Researcher: A methionine in a target loop lies against a helix and a strand of this 91-residue minibinder. The target is a VOC family protein from Eubacteriales.

Target sequence: MKIKNYMLVVKDLEKSKDFYWKVLGLRTLADMGIHAVLTGGLALQTEGSFKEFTGKEISYHGNDTEIYFEEDVFDSFVEKLYSMEKIEYVHPVMEHSWGQRVVRLYDPDHHIIEVGENMKTVCRRYLDQGMTMEEIAEKMGIPLKAVKAYAR

Starting binder: GEEEEEEEEIEELKELQKKTISPKIFQELMRIVTDLVLEAENGSLFSTMEDLFEALRKFLKKRFAKEDVDVFMFYNKKKEEITIAIFKKEN

Predicted starting complex, target first:
């Protein structure tokens, strides 16, 4: 069995398409009026149509799922987020004990999005700070072989 | 201009679709379009989004030819975005 795509139920399709494009760079590939397919295997569907198709009421802001994205240029992404007045954060940018920076935010319907820094970038930051590869391996909690692979 | 007129036309068709489409027909459309668009994004079946659009147009026209529906399709070349509206015939 394979995950084909992931679908989010939304209140306003155009607003959500705009959010995912402007904030995360996910382009709309196909728009079927009540359902849109975005790049990367994400899909959006209107609340009214999903309720009709399933017979179920929709509940938002459950805080019980997230979609995790990896960002290769994390500083530029965070700078973009800070220029936007309407972003609702789950938590601010934070750094894990292993040096990775992450941020969690809500989409327009309170689905949780996590964006995390590329781990090779974390390793390079420690190298630029003058840490040895052995020190980095201990700090990041990974084998020295993995640090050497990230540093190449 | 012509782009503004086409966008207005698309919005009108989307509104008509909301009023008239059966869940069964729309779910079939949704599955066909989703599967083919994702195959095109992965580069396995189609060279371009335009090739995908033409293939979808021909397939959907044939697939729904005997259904009491009309299918409108538009390809926005600038955005590389396919728009589809399906609605019950008003005869």
């Amino acid at each position: 069995m394979k995950i084909k795509n992931y679908m989010l139920v939304v209140k306003d399709l155009e607003k959500s398409k705009d959010f995912y494009w402007k904030v995360l760079g996910l382009r709309t590939l196909a728009d079927m009026g009540i359902h849109a397919v975005l790049t990367g295997g994400l899909a959006l569907q209107t609340e009214g149509s999903f309720k009709e198709f399933t017979g179920k009421e929709i509940s938002y802001h459950g805080n019980d799922t997230e979609i995790y994205f990896e960002e290769d240029v994390f500083d530029s992404f965070v700078e973009k987020l800070y220029s936007m007045e309407k972003i609702e954060y789950v938590h601010p940018v934070m750094e894990h004990s292993w040096g990775q920076r992450v941020v969690r935010l809500y989409d327009p319907d309170h689905h949780i999005i996590e964006v995390g820094e590329n781990m090779k970038t974390v390793c390079r930051r420690y190298l630029d700070q003058g840490m040895t590869m052995e020190e980095i391996a201990e700090k990041m909690g990974i084998p020295l072989k993995a640090v050497k692979a990230y540093a190449r | 201009g012509e782009e503004e007129e086409e966008e207005e036309e698309i919005e009108e068709l989307k509104e008509l679709q909301k009023k008239t489409i059966s869940p069964k027909i729309f779910q079939e459309l949704m599955r066909i379009v989703t599967d083919l668009v994702l195959e095109a994004e992965n580069g396995s079946l189609f060279s371009t989004m335009e090739d995908l659009f033409e293939a979808l147009r021909k397939f959907l026209k044939k697939r729904f030819a005997k259904e009491d529906v009309d299918v409108f399709m538009f390809y926005n070349k600038k955005k590389e975005e396919i728009t589809i509206a399906i609605f019950k015939k008003e005869n």

Modeller: That is target M32. The structures are computed, as is every verdict on whether a mutation strengthens, weakens or maintains binding. Each trial is compared with the parent, the best design so far.

Researcher: The first trial pairs V33I with I82K. Binder V33 touches target M32, while I82 rests on target A30 and pairs its backbone with L29 and D31.

Modeller: The pair is expected to reduce affinity. No reliable pose emerges, so new contacts are unknown. Lysine may suit that nonpolar spot poorly, but either mutation could be responsible.

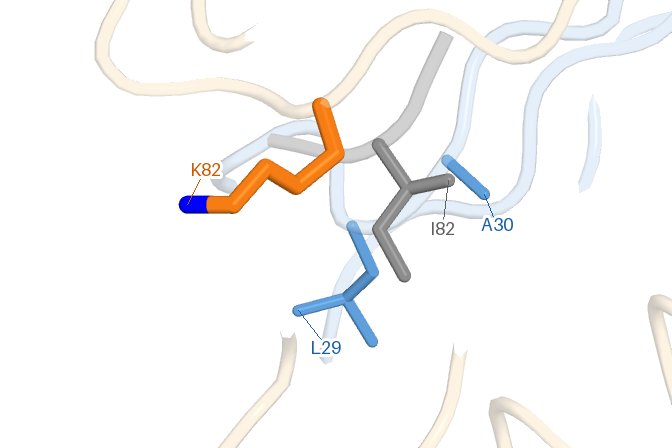
I82K near target L29 and A30, with the old side chain gray, the new one orange and target residues blue. The close-ups each come from a single predicted structure, whose polar contacts are dashed; the text follows the consensus of the predictions, so the two can differ.

Researcher: What about E81Q? The strand glutamate forms a salt bridge with target K17, touches T28 and sits near the similarly charged D31.

Modeller: It is predicted to be harmless, and the parent stays. Glutamine keeps the T28 contact. Losing both an attraction and a repulsion may roughly cancel out.

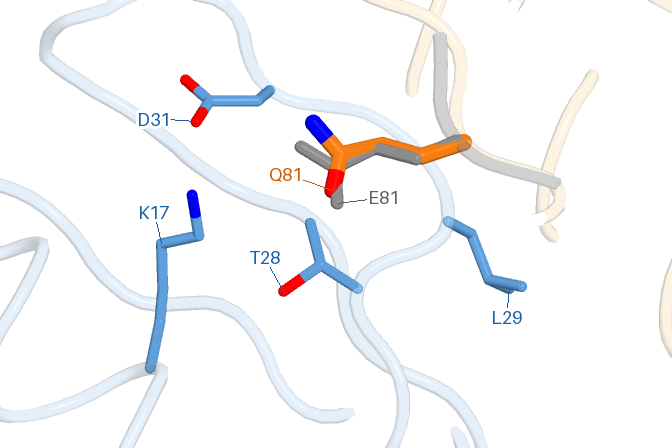
E81Q with target K17, T28, L29 and D31.

Researcher: And V37F with I84W? Binder V37, in helix 2, touches target L29. I84 lies against target M32 and bonds to D31 backbone to backbone.

Modeller: Together they are computed to be strongly unfavorable. The model cannot place the binder with confidence. Large aromatics may overcrowd the interface, though neither is tested alone.

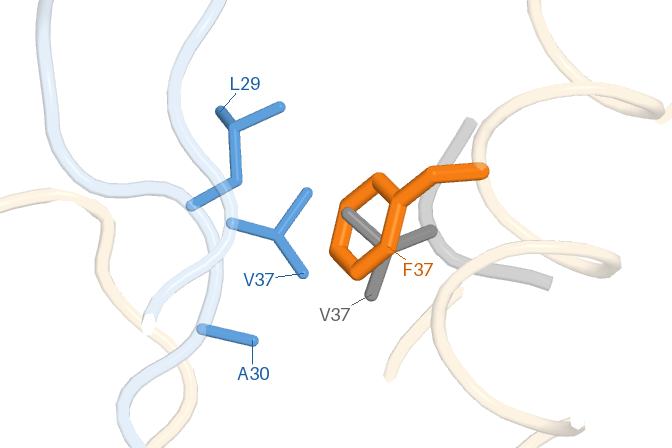
V37F with target L29, A30 and V37.

Researcher: In helix 1, Q17 hydrogen-bonds to the backbone of target M32. How does Q17Y fare?

Modeller: It is expected to hurt, and the pose is uncertain. A rigid tyrosine probably cannot reproduce the bond made by glutamine's flexible amide.

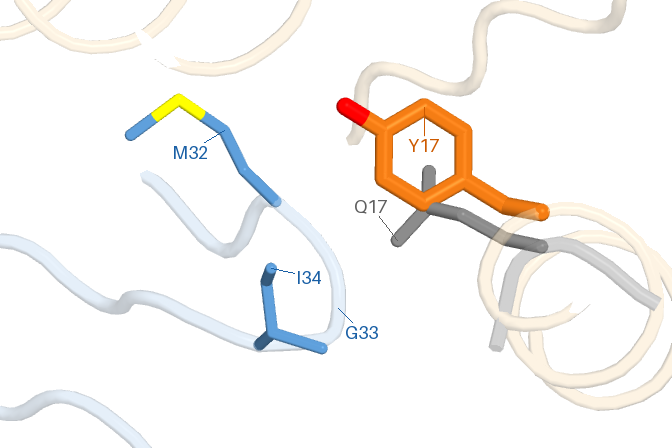
Q17Y with target M32, G33 and I34.

Researcher: M30S changes a helix 2 residue lying against target M32 and H35.

Modeller: That is predicted to be damaging. There is no trustworthy pose to inspect, but small, polar serine plausibly leaves a nonpolar patch uncovered.

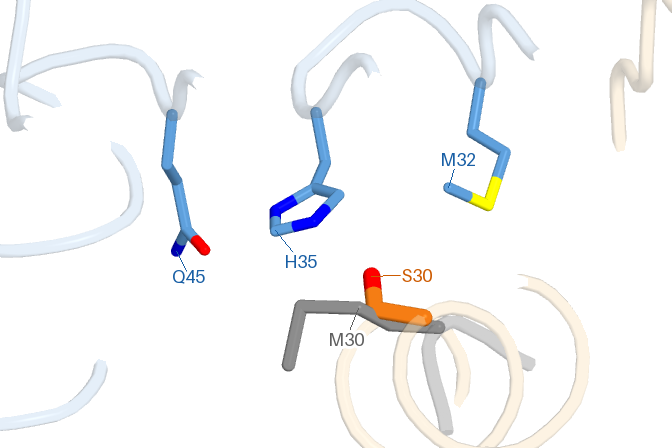
M30S with target M32, H35 and Q45.

Researcher: What does E41K do? This helix 2 glutamate touches target L29 and T39 and hydrogen-bonds to the G40 backbone.

Modeller: The reversal is predicted to be tolerated, without displacing the parent. Lysine only grazes L29 and T39 and lacks the G40 bond, suggesting those contacts contribute little.

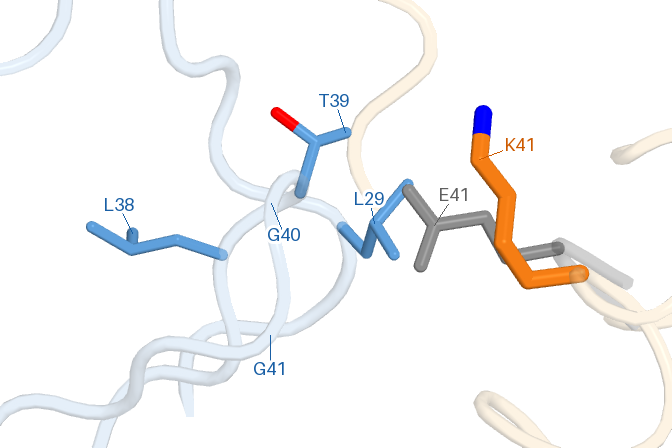
E41K with target L29, L38, T39, G40 and G41.

Researcher: L38Q, also in helix 2, replaces a leucine resting on target K4, N5 and V37.

Modeller: This is expected to enhance affinity and becomes the parent. Glutamine hydrogen-bonds to both the backbone and side chain of K4, so an amide seems to suit this polar edge. The K4 salt bridge passes from binder E39 to D35, and binder T34 leaves target V37.

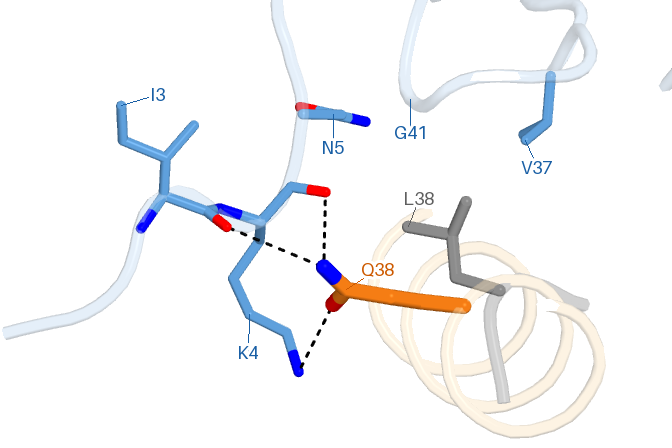
L38Q with target I3, K4, N5, V37 and G41.

Researcher: Take K79S with E80V. Binder K79, in a loop, brushes target R27, and the strand residue E80 forms a salt bridge with it.

Modeller: The combination is computed to be unfavorable. Serine still only skims R27, while valine lies against it and makes a backbone hydrogen bond. The salt bridge is gone, but this pair cannot show that its loss is the cause.

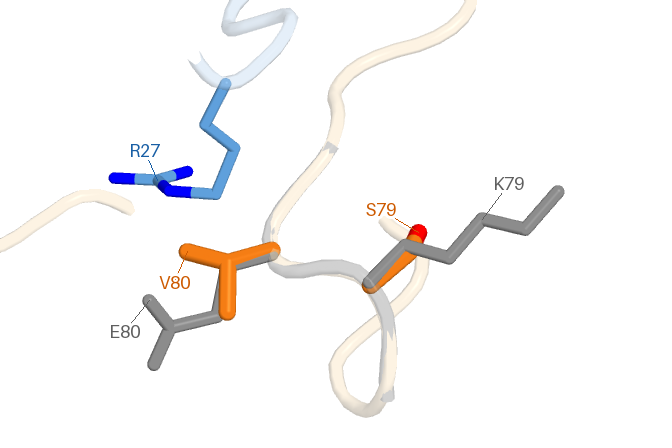
E80V and K79S with target R27.

Researcher: And K14R with E80R? K14, in helix 1, forms a salt bridge with target D31 and touches G33. E80 still has its bridge to R27.

Modeller: They are predicted to be advantageous, and both carry forward. R14 keeps its contacts, adds a hydrogen bond to the D31 backbone and reaches M32. R80 rests against R27 and bonds through the backbone despite their like charges. Arginine's broader bonding group at 14 may explain the gain, though the credit cannot be divided. Evidently the R27 salt bridge is dispensable here.

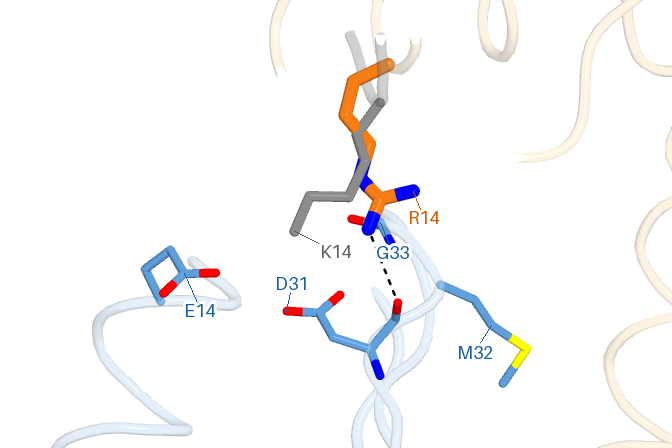
K14R with target E14, D31, M32 and G33.

Researcher: What about M49F with E81P? M49, in helix 3, touches target L29, and E81 retains its contacts with K17 and T28.

Modeller: These are expected to hurt badly. Phenylalanine finds no stable target contact, proline touches T28 and A30, and binder Q38 loses its bond to the K4 side chain. Proline may distort the pairing strand, or uncovering L29 may be costly.

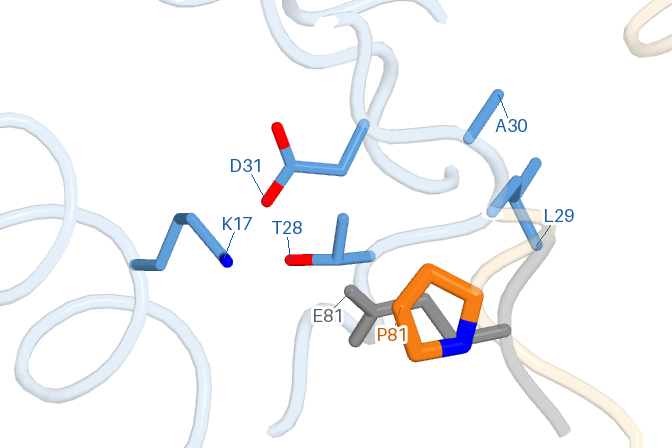
E81P with target K17, T28, L29, A30 and D31.

Researcher: I82L swaps isomers at the strand position that rests on target A30 and pairs with L29 and D31.

Modeller: It is predicted to be severely harmful. Leucine keeps those same contacts, so they do not explain the result. Elsewhere, binder F26 leaves target H35 and Q38 loses a bond to K4. Isoleucine's branching next to the backbone favors strands and may hold this one in position.

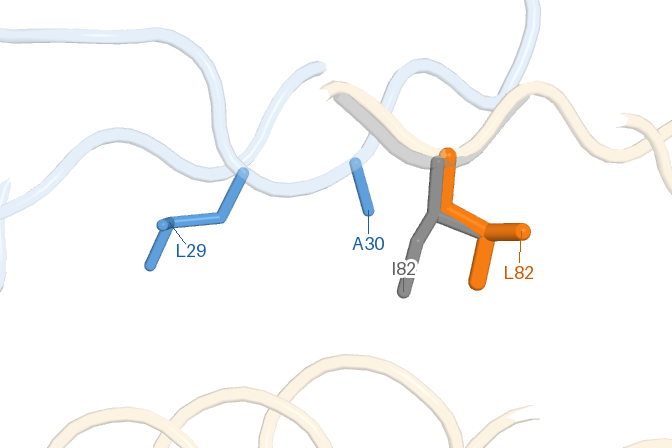
I82L with target L29 and A30.

Researcher: And V37P? In the parent, this binder valine touches target L29 and V37.

Modeller: Expect it to reduce affinity sharply. Proline keeps only L29, and neighboring binder Q38 loses packing and a hydrogen bond with target K4. Lacking a backbone NH, proline probably disrupts helix 2.

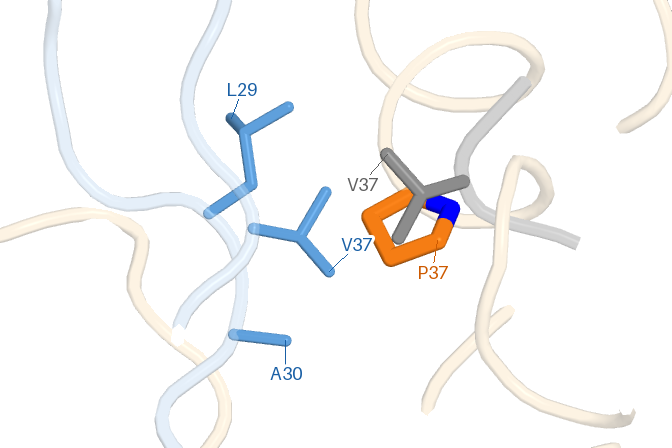
V37P with target L29, A30 and V37.

Researcher: Consider M30E with I84A. Binder M30 now touches target H35, while I84 lies against M32 and pairs with D31.

Modeller: This pair is predicted to be damaging. Glutamate contacts M32 and H35, and alanine keeps the backbone pairing but no longer reaches M32. A charge beside that methionine, reduced nonpolar cover, or both could account for it.

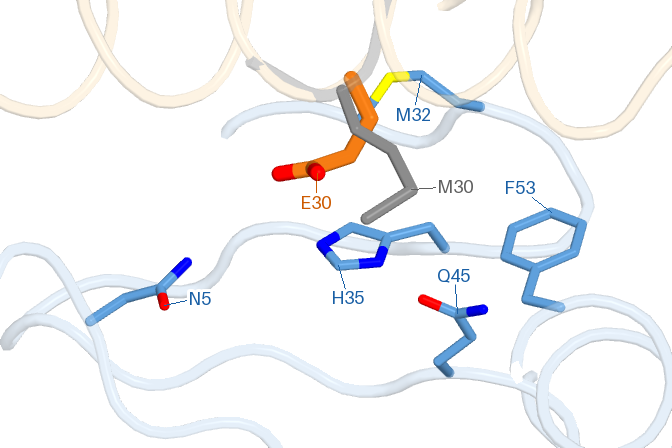
M30E with target N5, M32, H35, Q45 and F53.

Researcher: How about M49L with K79Y? Binder M49 rests on target L29, and K79 just brushes R27.

Modeller: The result is computed to be highly unfavorable. Leucine scarcely reaches L29. Y79 gains a backbone hydrogen bond to R27 while binder R80 loses its own. Methionine's reach may matter, since phenylalanine also gives up that packing, but both replacements come with a second mutation.

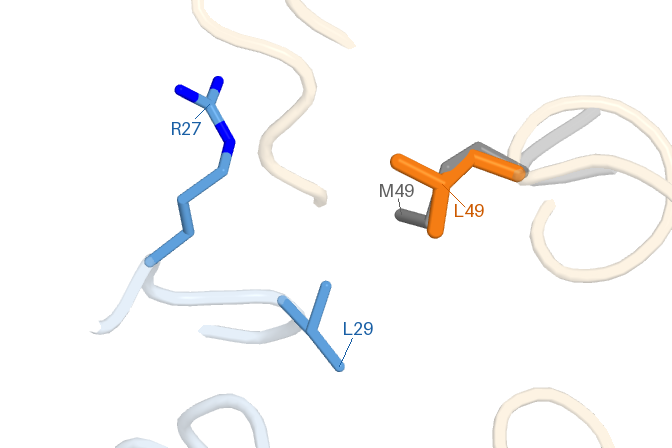
M49L with target R27 and L29.

Researcher: F26M and M30I both lie in helix 2. F26 touches target M32, I34, H35 and F53, and M30 touches H35.

Modeller: They are expected to help, giving a new parent. M26 keeps I34 and F53, while I30 spans M32, H35 and F53. Binder D35 loses its salt bridge to K4. The slimmer residue at 26 may make room for isoleucine, although neither mutation is isolated.

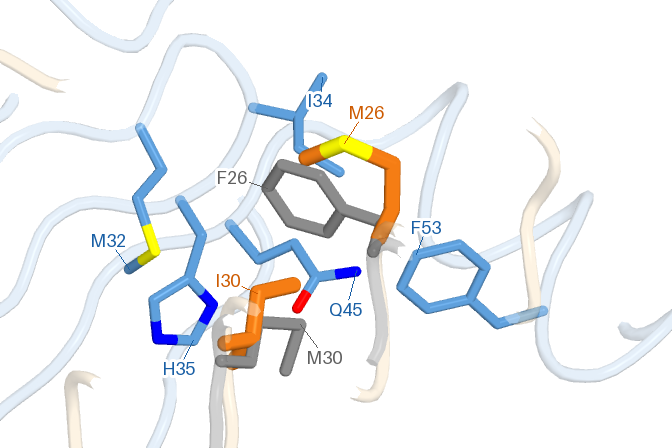
F26M and M30I with target M32, I34, H35, Q45 and F53.

Researcher: Which design comes out best overall?

Modeller: That one, carrying K14R, F26M, M30I, L38Q and E80R. It is expected to enhance affinity greatly over the start, and its modelled interface is confident.

Final binder: GEEEEEEEEIEELRELQKKTISPKIMQELIRIVTDLVQEAENGSLFSTMEDLFEALRKFLKKRFAKEDVDVFMFYNKKKREITIAIFKKEN

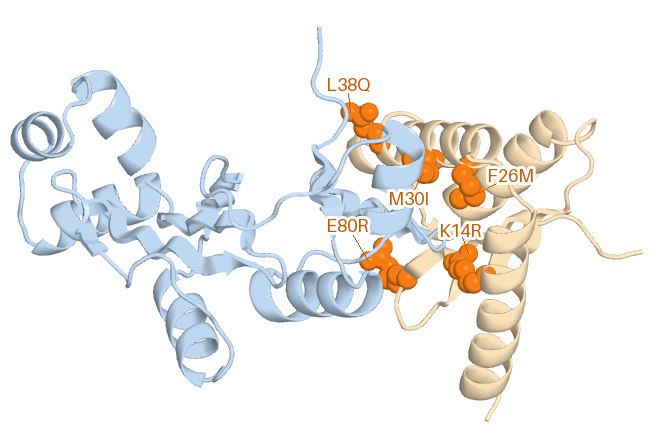
The final complex, with the target pale blue, the binder pale orange and side chains that differ from the start as orange spheres.

Researcher: What does this target want from a binder?

Modeller: The predictions favor a strand paired with target L29 and D31, with isoleucine at binder positions 82 and 84. They favor nonpolar cover over target M32, I34, H35 and F53, supplied by binder M26, I30, V33 and I84. Target L29 appears to suit binder V37 and M49.

Around that core, they favor side chains that bond to the target's backbone: arginine at 14 for D31, glutamine at 17 for M32, and glutamine at 38 for K4. Charge seems less important at binder 41 and 81, and arginine is accepted at 80.

They argue against leucine at 82, tyrosine at 17, serine at 30 and proline at 37. On the weaker evidence of paired mutations, they also discourage charge at 30 or 82, aromatics at 37 or 84, alanine at 84, proline at 81 and replacing M49.